The starting design is an antibody Fv that sits across a helix and the neighboring strands of a universal stress protein from Sphaerotilaceae.

Target: DHPMNTALIPIDGSSSSLRALAFALHALRGRPDAQIHVLNVQAPLLHPWPGKLVSPDMIDAELRSDGEKLLVQAEIMALAAGIGSVAHVSIGAAAQEITAYAAKHGCDVIVMGTRGMGAVANLVVGSVAQRVVHLATVPVTLVK

Starting design: VH: EVQLVESGGGLVQPGGSLRLSCAASEFDFSYKKMSWVRQAPGKGLEWVSVIVPGGVTAYADSVKGRFTISRDNSKNTLYLQMNSLRAEDTGVYYCARYRLNSFEYWGQGTLVTVSS VL: DIQMTQSPSSLSASVGDRVTITCQASQDIKKNLNWYQQKPGKAPKLLIFDATSLQTGVPSRFSASGSGTDFTFTISSLQPEDIATYYCHQYFSVPQTFGQGTRLEIK

A model of the two together, with the target as the first chain:
């Protein structure tokens, strides 16, 4: 048997990602060992802020702060549901970071929205979701 | 630089109450998850409580029903209302700010002594 | 509740020694573990997060490994300023819990 006890939910601030989280929280409700991991992936920032010299460490810290803010609602939802949650921010290409995280942290399933913040009207499944389905070595659940 | 300054500790008799405060500065307090962590004299660290943005809270079993964590985002201040204090509540109380899942910043602590 | 057991409870070592501290969780906590250093009279300081990741500004002589139930914290070459008590901390579930601490002294 392959129980779904640890779900990874990529969060990008979109309503789609929060619906995916709500789905995962509902599916895991009442399971004593259930845990959710909420992950935000920040793209590398290659351009310094205007009028200011910034080090790579300062850029990294700002990206991680931005990611942390995007995870706030997810953490609220998880604590309100009484389900243990782990929050993480990665910097890199979204699909690669999502699948690497799942492997590194032993997630049983990836639960994600079909679309992100930059949804294109002609796409049924956004580019990140498509690449995650291609790259993942664990089940992927797409939530509309 | 991030600063957390606790106050409100002191000597109190068993059954008494104290309200601890933690003044926060140099960061956007309103979106940060915060905790109280305590340490009895000569002992290890014990997690007491957490409050997330939006006001959802959780408590250690040892303080549940007696302690209330709260925040006032307009004053950048975290509080711990401690009622029905017991001798085992004696210790240094630290205010701690999460960075995701870890306590990246800690205050200096404030001492609470519960003794008759 | 998840119990975190550290070994040893105290340790004496010489400057330059390799120091190893272990932390065992009463259940699988994945990589949901942090390590803190607390010097006498001071607040704790985060050294390692997510089981293996070094906090910014922490010297590279500090490292950690492990997942599941068994975790290891290592100081590759002990320095005089490393005198402290070291704590592991699990965030897998509420209530969060700390190990009982390992007191490190220079002999």
């Amino acid at each position: 048997d392959h129980p779904m006890n640890t779900a990874l939910i990529p969060i990008d601030g979109s309503s789609s990602s929060l619906r995916a989280l709500a789905f995962a929280l509902h599916a895991l409700r009442g399971r004593p060992d259930a845990q959710i991991h909420v992950l935000n992936v920040q793209a590398p920032l290659l351009h310094p802020w205007p009028g200011k010299l910034v080090s790579p460490d300062m850029i990294d810290a700002e990206l991680r702060s931005d990611g942390e803010k995007l995870l706030v609602q997810a953490e609220i939802m998880a604590l309100a549901a009484g389900i243990g949650s782990v929050a993480h921010v990665s910097i890199g290409a979204a699909a690669q970071e999502i699948t690497a995280y799942a492997a590194k942290h032993g997630c049983d399933v990836i639960v994600m929205g079909t679309r992100g913040m930059g949804a294109v009207a002609n796409l049924v499944v956004g580019s990140v979701a498509q690449r995650v389905v291609h790259l993942a070595t664990v089940p992927v659940t797409l939530v509309k | 630089e991030v600063q957390l300054v606790e106050s409100g500790g002191g000597l109190v008799q068993p059954g008494g109450s104290l309200r601890l405060s933690c003044a926060a500065s140099e960061f956007d307090f309103s979106y940060k998850k915060m905790s109280w962590v305590r340490q009895a004299p000569g002992k290890g660290l014990e997690w007491v409580s957490v409050i997330v943005p939006g006001g959802v809270t959780a408590y250690a079993d040892s303080v549940k029903g007696r302690f209330t964590i709260s925040r006032d985002n307009s004053k950048n201040t975290l509080y711990l209302q401690m009622n029905s204090l017991r001798a085992e509540d004696t210790g240094v109380y630290y205010c701690a700010r999460y960075r995701l899942n870890s306590f990246e910043y800690w205050g200096q602590g404030t001492l609470v002594t519960v003794s008759s | 509740d998840i119990q975190m057991t550290q070994s040893p409870s105290s340790l004496s070592a010489s400057v330059g020694d390799r120091v190893t501290i272990t932390c065992q969780a009463s259940q699988d906590i994945k990589k949901n573990l942090n390590w803190y250093q607390q010097k006498p009279g001071k607040a704790p300081k985060l050294l390692i997060f997510d089981a293996t990741s070094l906090q910014t500004g922490v010297p590279s002589r500090f490292s950690a490994s492990g997942s599941g139930t068994d975790f290891t914290f290592t100081i590759s070459s002990l320095q005089p300023e490393d005198i402290a008590t070291y704590y592991c901390h699990q965030y897998f579930s509420v209530p969060q819990t700390f190990g009982q601490g390992t007191r490190l002294e220079i002999k």

Every structure and binding effect here comes from computer prediction, with nothing measured in the lab. Binder residues are marked HC (heavy chain) or LC (light chain), and unmarked residues belong to the target. Numbering is sequential along each chain.

The heavy chain covers the helix. HC K32 and HC K33 form salt bridges with E68 and E75, while HC Y31, HC V52, HC P53 and HC V56 line a greasy stripe made of V72, I76, L79 and A80. HC L100 reaches from helix to strand, and HC N101 hydrogen-bonds to the backbone of A87. LC Y91 rests on V86, and both LC N32 and the backbone of LC F92 hydrogen-bond to Q35.

Trial 1. If we swap in HC K32R and HC T57S, does the binder hold the target any differently?

Result: Yes, it is predicted to hold on far better. HC R32 keeps the salt bridge with E68, and HC R99 now joins it there. Arginine spreads its charge over a broad, flat group that pairs well with a carboxylate, which may favor this arrangement. HC S57 only grazes L79, as threonine did, though its share of the gain can't be separated out. Both mutations carry forward.

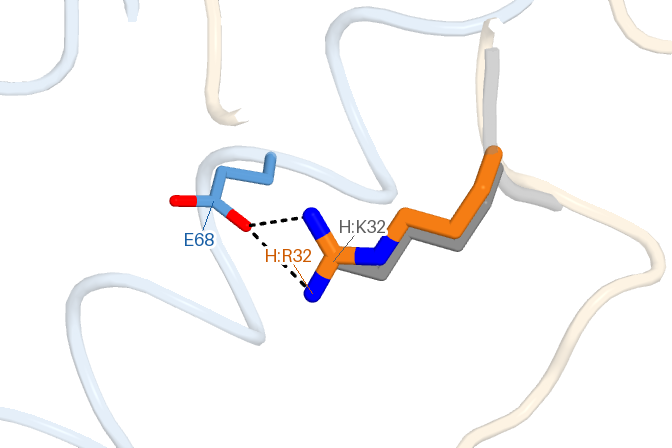
HC K32R beside E68, with the old side chain in gray, the new one in orange and the target in blue. Here and below, any dashes link polar atoms that lie close in one sampled model; the text goes by what most predictions agree on, which may be fewer bonds.

Trial 2. Are HC Y31L and HC R32S worth making?

Result: Probably not; binding is predicted to fall sharply. In the best design so far, HC Y31 hydrogen-bonds to S65 and lies against K69 and V72, while HC R32 pairs with E68. The variant can't be placed reliably on the target, so its contacts are unknown. Losing both the tyrosine's hydroxyl and the arginine's charge is a plausible cause. Neither mutation is kept.

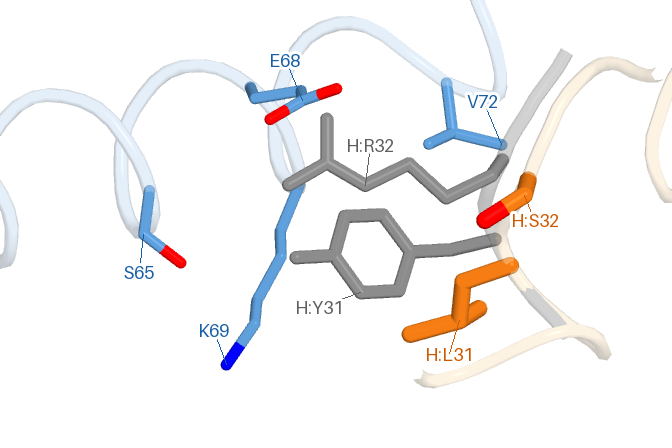
HC Y31L and HC R32S with S65, E68, K69 and V72.

Trial 3. Up, down or flat: how do HC P53A and LC K31L affect binding?

Result: Up, in the prediction. HC A53 gives up most of the proline's contact with V72, while LC L31 settles against K104, which the old lysine hardly reached. Leucine may help by removing a positive charge near another one and meeting the hydrocarbon stem of K104. The pair becomes part of the best design so far.

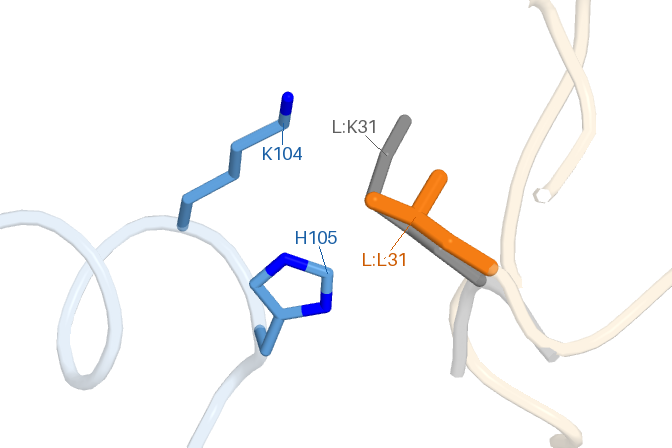
LC K31L near K104 and H105.

Trial 4. Does the binder's hold change with HC D28E and LC P95I?

Result: Yes, a better hold is predicted. The aspartate had no stable contact, but HC E28, one carbon longer, reaches K69 for a salt bridge. LC position 95 has no lasting contact before or after. Elsewhere, LC Q27 and LC F92 pick up D33 and LC V94 meets L79, while HC Y31 eases away from K69 and V72. The gain could reflect this wider resettling as much as the new bridge. Both mutations stay.

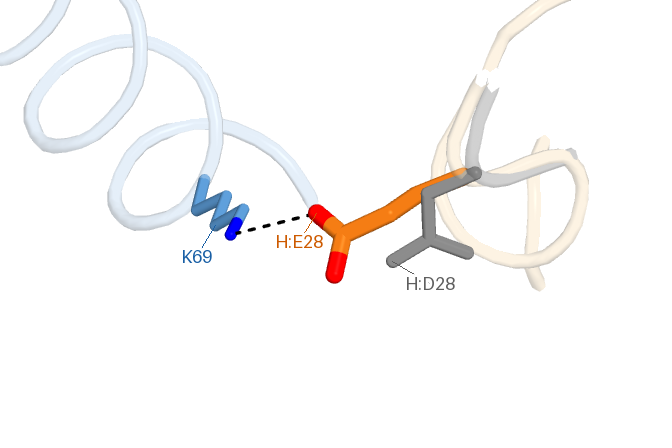
HC D28E beside K69.

Trial 5. What about HC G54W with HC A58V: worth it?

Result: Probably not, as weaker binding is expected. Tryptophan leans on I76 and valine on L79, where the smaller residues made only glancing contact, and LC K30 loses T6. Covering greasy surface usually helps, but this much bulk may shift how the binder sits. Both are dropped.

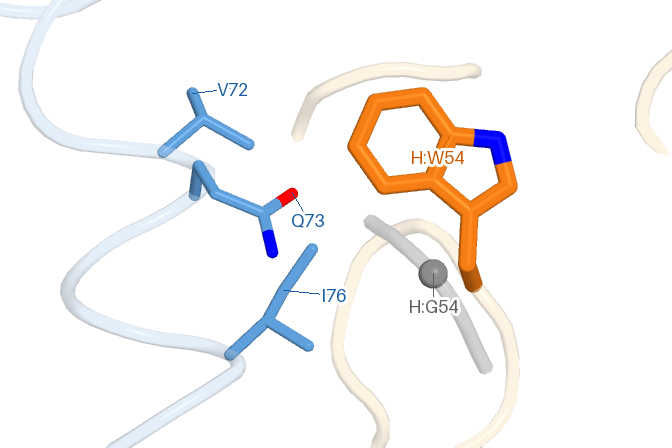
HC G54W with V72, Q73 and I76.

Trial 6. Do HC L100M and LC N32H send binding up, send it down or leave it flat?

Result: Down, by a large predicted margin. HC M100 touches E68 and A87 as leucine did, and LC H32 keeps the hydrogen bond to Q35 while pressing against Q35 and V86. HC Y31 regains V72, but HC R99 loses its bridge to E68, and light-chain contacts with T6 and D33 loosen. These indirect losses may outweigh the local gains. The pair is discarded.

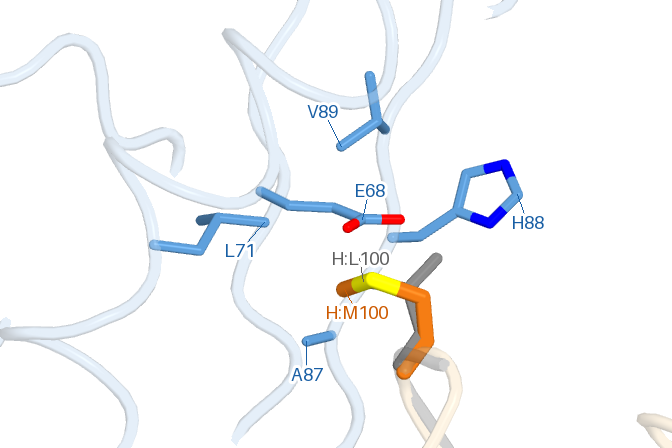
HC L100M among E68, L71, A87, H88 and V89.

Trial 7. With HC V56A and LC F92H in place, is the grip any different?

Result: Not really; it is predicted to be about the same. HC A56 still reaches L79 and A80. LC H92 keeps the backbone hydrogen bond to Q35 and adds another bond to it, but both this position and LC Q27 let go of D33. It looks like an even trade, and the best design so far stands.

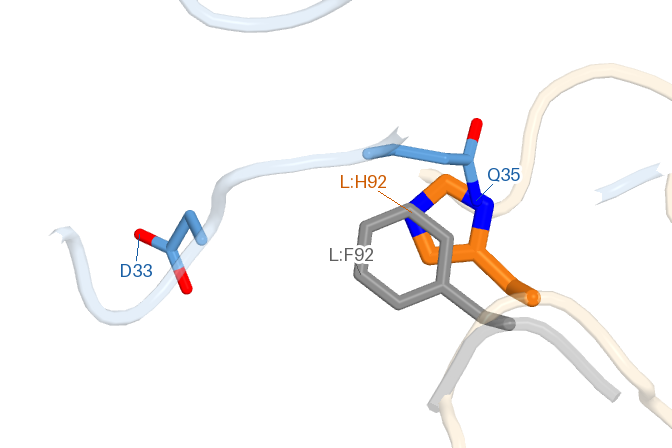
LC F92H beside D33 and Q35.

Trial 8. Would HC V52Y and LC D50K be worthwhile?

Result: Probably not; a steep drop in binding is predicted. HC V52 fits against I76 and L79, whereas tyrosine meets E75 and L79, and LC K50 comes up against H88. HC V56 loses A80, LC Q27 loses D33 and LC K30 loses T6. The ring may be too large for the valine's niche, and the charge reversal may be unwelcome near K104. Neither goes forward.

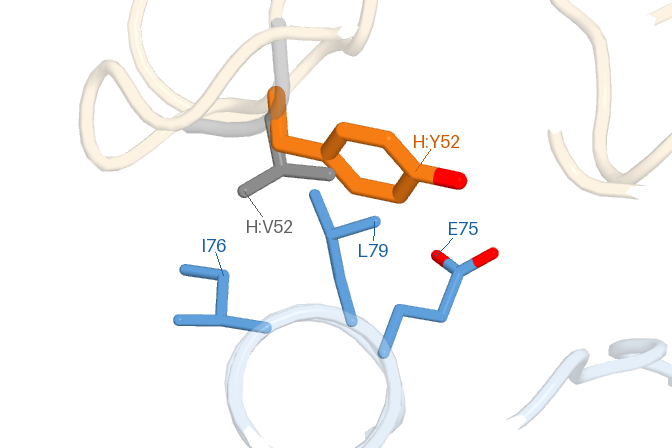
HC V52Y with E75, I76 and L79.

Trial 9. Up, down or flat for HC G55K plus HC V56F?

Result: Down, according to the prediction. HC K55 finds no steady partner, just like the glycine. HC F56 keeps A80 but trades L79 for I76, and HC Y31 returns to K69 and V72. The ring may fit less well, or the loop may need glycine's backbone freedom; the contacts don't settle it. Both are left behind.

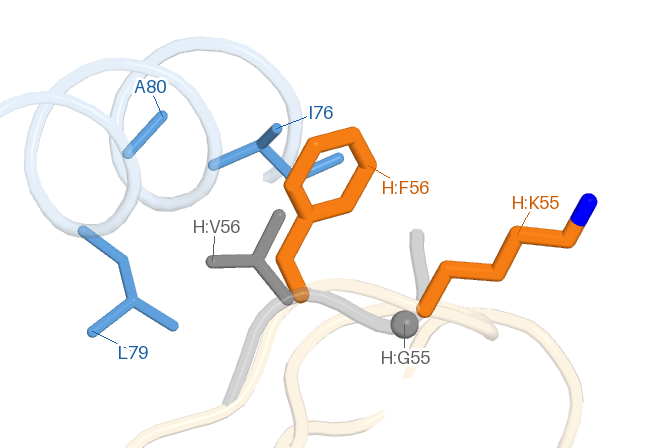
HC V56F and HC G55K near I76, L79 and A80.

Trial 10. If we introduce HC E28T and HC A53P, does the binder hold on differently?

Result: Not really; computed binding is about level. Threonine gives up the salt bridge with K69, while the restored proline sits more fully on V72. Either the effects cancel or neither matters much. The best design so far keeps HC E28 and HC A53.

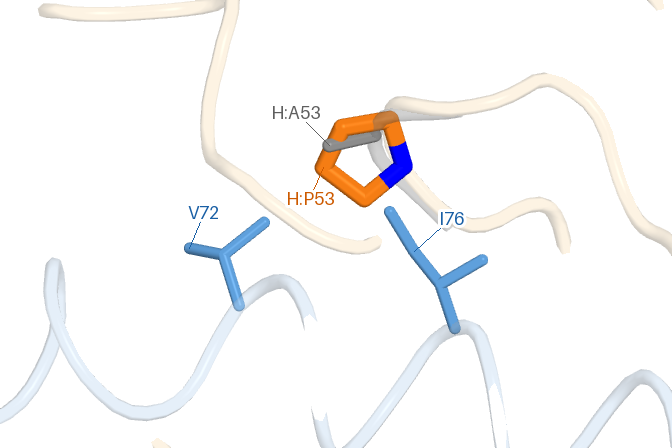
HC A53P beside V72 and I76.

Trial 11. Is it worth trying HC Y31R with HC G54L?

Result: Not for binding, where little change is expected. Arginine lies along K69 and V72, where tyrosine only brushed V72, and leucine covers I76 more fully than glycine. These positions seem to accept such side chains without profiting from the extra contact. Neither mutation is adopted.

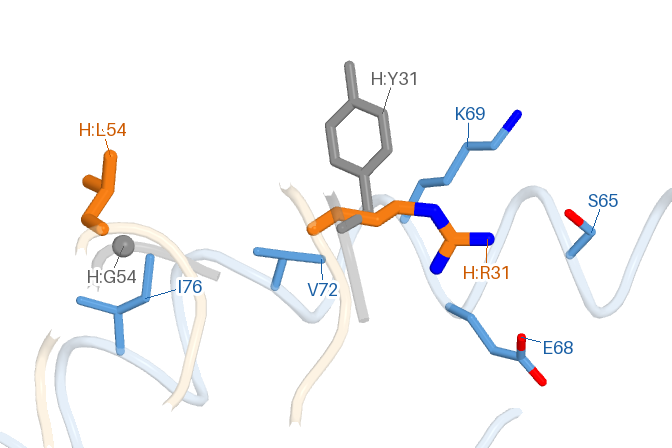
HC Y31R and HC G54L with S65, E68, K69, V72 and I76.

Trial 12. Which way does binding go with HC G54D and HC S57T: up, down or flat?

Result: Flat, as modelled. Aspartate rests against I76, and the restored threonine skims L79 as serine did. Undoing HC T57S at no apparent cost hints that HC K32R mattered more in the first trial, although the aspartate could be masking an effect. The best design so far is unchanged.

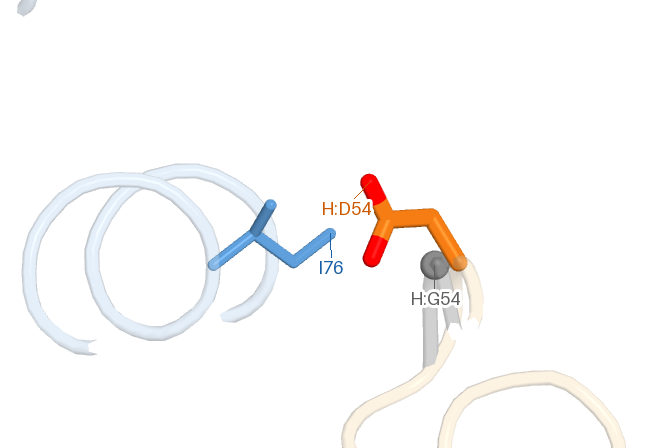
HC G54D beside I76.

Trial 13. Does swapping in HC K33S and HC V50A alter the hold?

Result: Yes, it is predicted to weaken greatly. Short, neutral serine can't replace the lysine's salt bridge with E75, and alanine loses the valine's faint contact with L79. The missing bridge is the likelier cause, though HC V50 may also support its own loop. Both original residues stay.

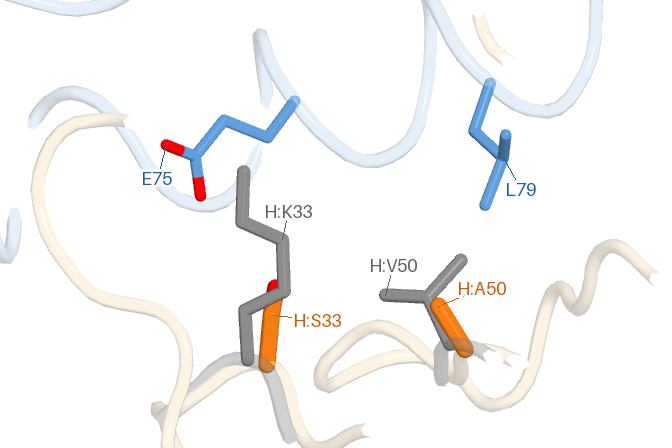
HC K33S and HC V50A with E75 and L79.

Trial 14. Consider HC N101F with LC L31F: worth it?

Result: Probably not; predicted binding is far weaker. HC F101 spreads over S85, V86 and A87, but a phenyl ring can't supply the asparagine's hydrogen bond to the A87 backbone. LC F31 keeps H105 and loses K104, and LC K30 leaves T6. New contacts from LC D50 to K104 and H105, and from HC Y31 to V72, don't make up the difference. Covering a backbone polar group without a partner may be the expensive part. The pair is dropped.

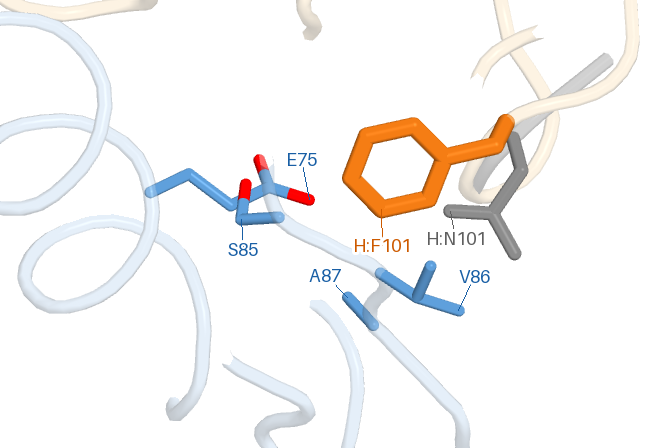
HC N101F among E75, S85, V86 and A87.

Trial 15. Up, down or flat: what do HC G54D and LC Y91S do to binding?

Result: Down, in the model. Aspartate again meets I76, while LC S91 scarcely reaches S85 and V86. LC K30 loses T6 and LC F92 loses D33, although HC Y31 and LC V94 gain contacts. Since HC G54D was tolerated with a different partner, suspicion falls on removing the tyrosine ring from V86. Neither is kept.

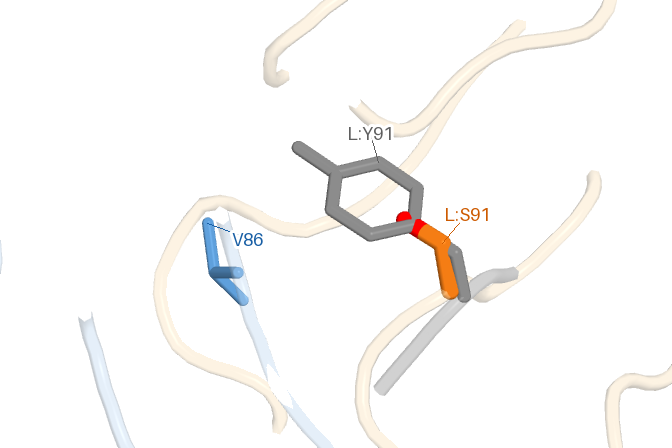
LC Y91S beside V86.

Trial 16. If the binder takes on HC V52D and HC R99S, does its grip change?

Result: Yes, a looser grip is predicted. HC D52 still contacts I76 and L79, but puts a charge on greasy surface, and HC S99 loses the salt bridge with E68. Either could explain the decline. LC K30 also leaves T6, and new bonds from LC D50 to K104 and H105 don't rescue the variant, so it is set aside.

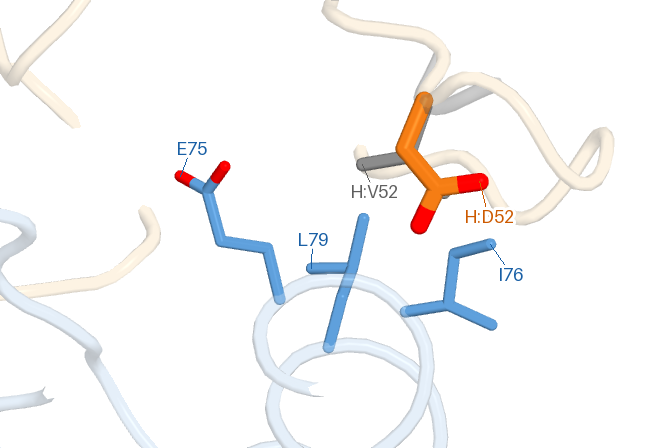
HC V52D with E75, I76 and L79.

The overall best is the design from trial 4, carrying HC D28E, HC K32R, HC P53A, HC T57S, LC K31L and LC P95I. It is predicted to bind far better than the start, and its interface is modelled with confidence.

Final design: VH: EVQLVESGGGLVQPGGSLRLSCAASEFEFSYRKMSWVRQAPGKGLEWVSVIVAGGVSAYADSVKGRFTISRDNSKNTLYLQMNSLRAEDTGVYYCARYRLNSFEYWGQGTLVTVSS VL: DIQMTQSPSSLSASVGDRVTITCQASQDIKLNLNWYQQKPGKAPKLLIFDATSLQTGVPSRFSASGSGTDFTFTISSLQPEDIATYYCHQYFSVIQTFGQGTRLEIK

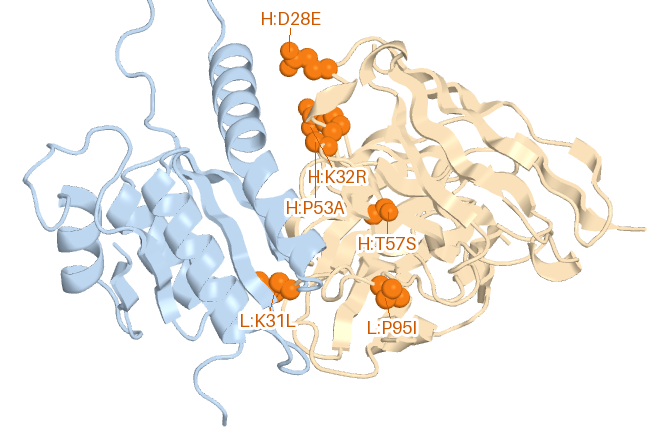
The final complex, with the target in pale blue, the binder in pale orange and the mutated side chains as orange spheres.

So what does this target want? The predictions favor positive charges facing the acidic residues of its helix: arginines at HC 32 and HC 99 for E68, and lysine at HC 33 for E75. Every variant that replaces one with serine fares worse, though mutations always come in pairs, so individual roles remain inferences. Along I76, L79 and A80, compact hydrophobic residues are favored, with valine at HC 52 and valine or alanine at HC 56.

On the strands, the predictions favor leucine at HC 100, an asparagine at HC 101 that can bond to the A87 backbone, an aromatic ring at LC 91 over V86, and hydrogen bonds to Q35 from LC N32 and the LC 92 backbone. Nearby, leucine at LC 31 appears to suit K104 and H105. HC 28, HC 53 and HC 57 look more forgiving.

The changes to avoid are removing the charges that meet E68 and E75, putting a charge or a large ring at HC 52, crowding HC 54 or HC 56 with aromatics, and trading the hydrogen bond at HC 101 for greasy bulk.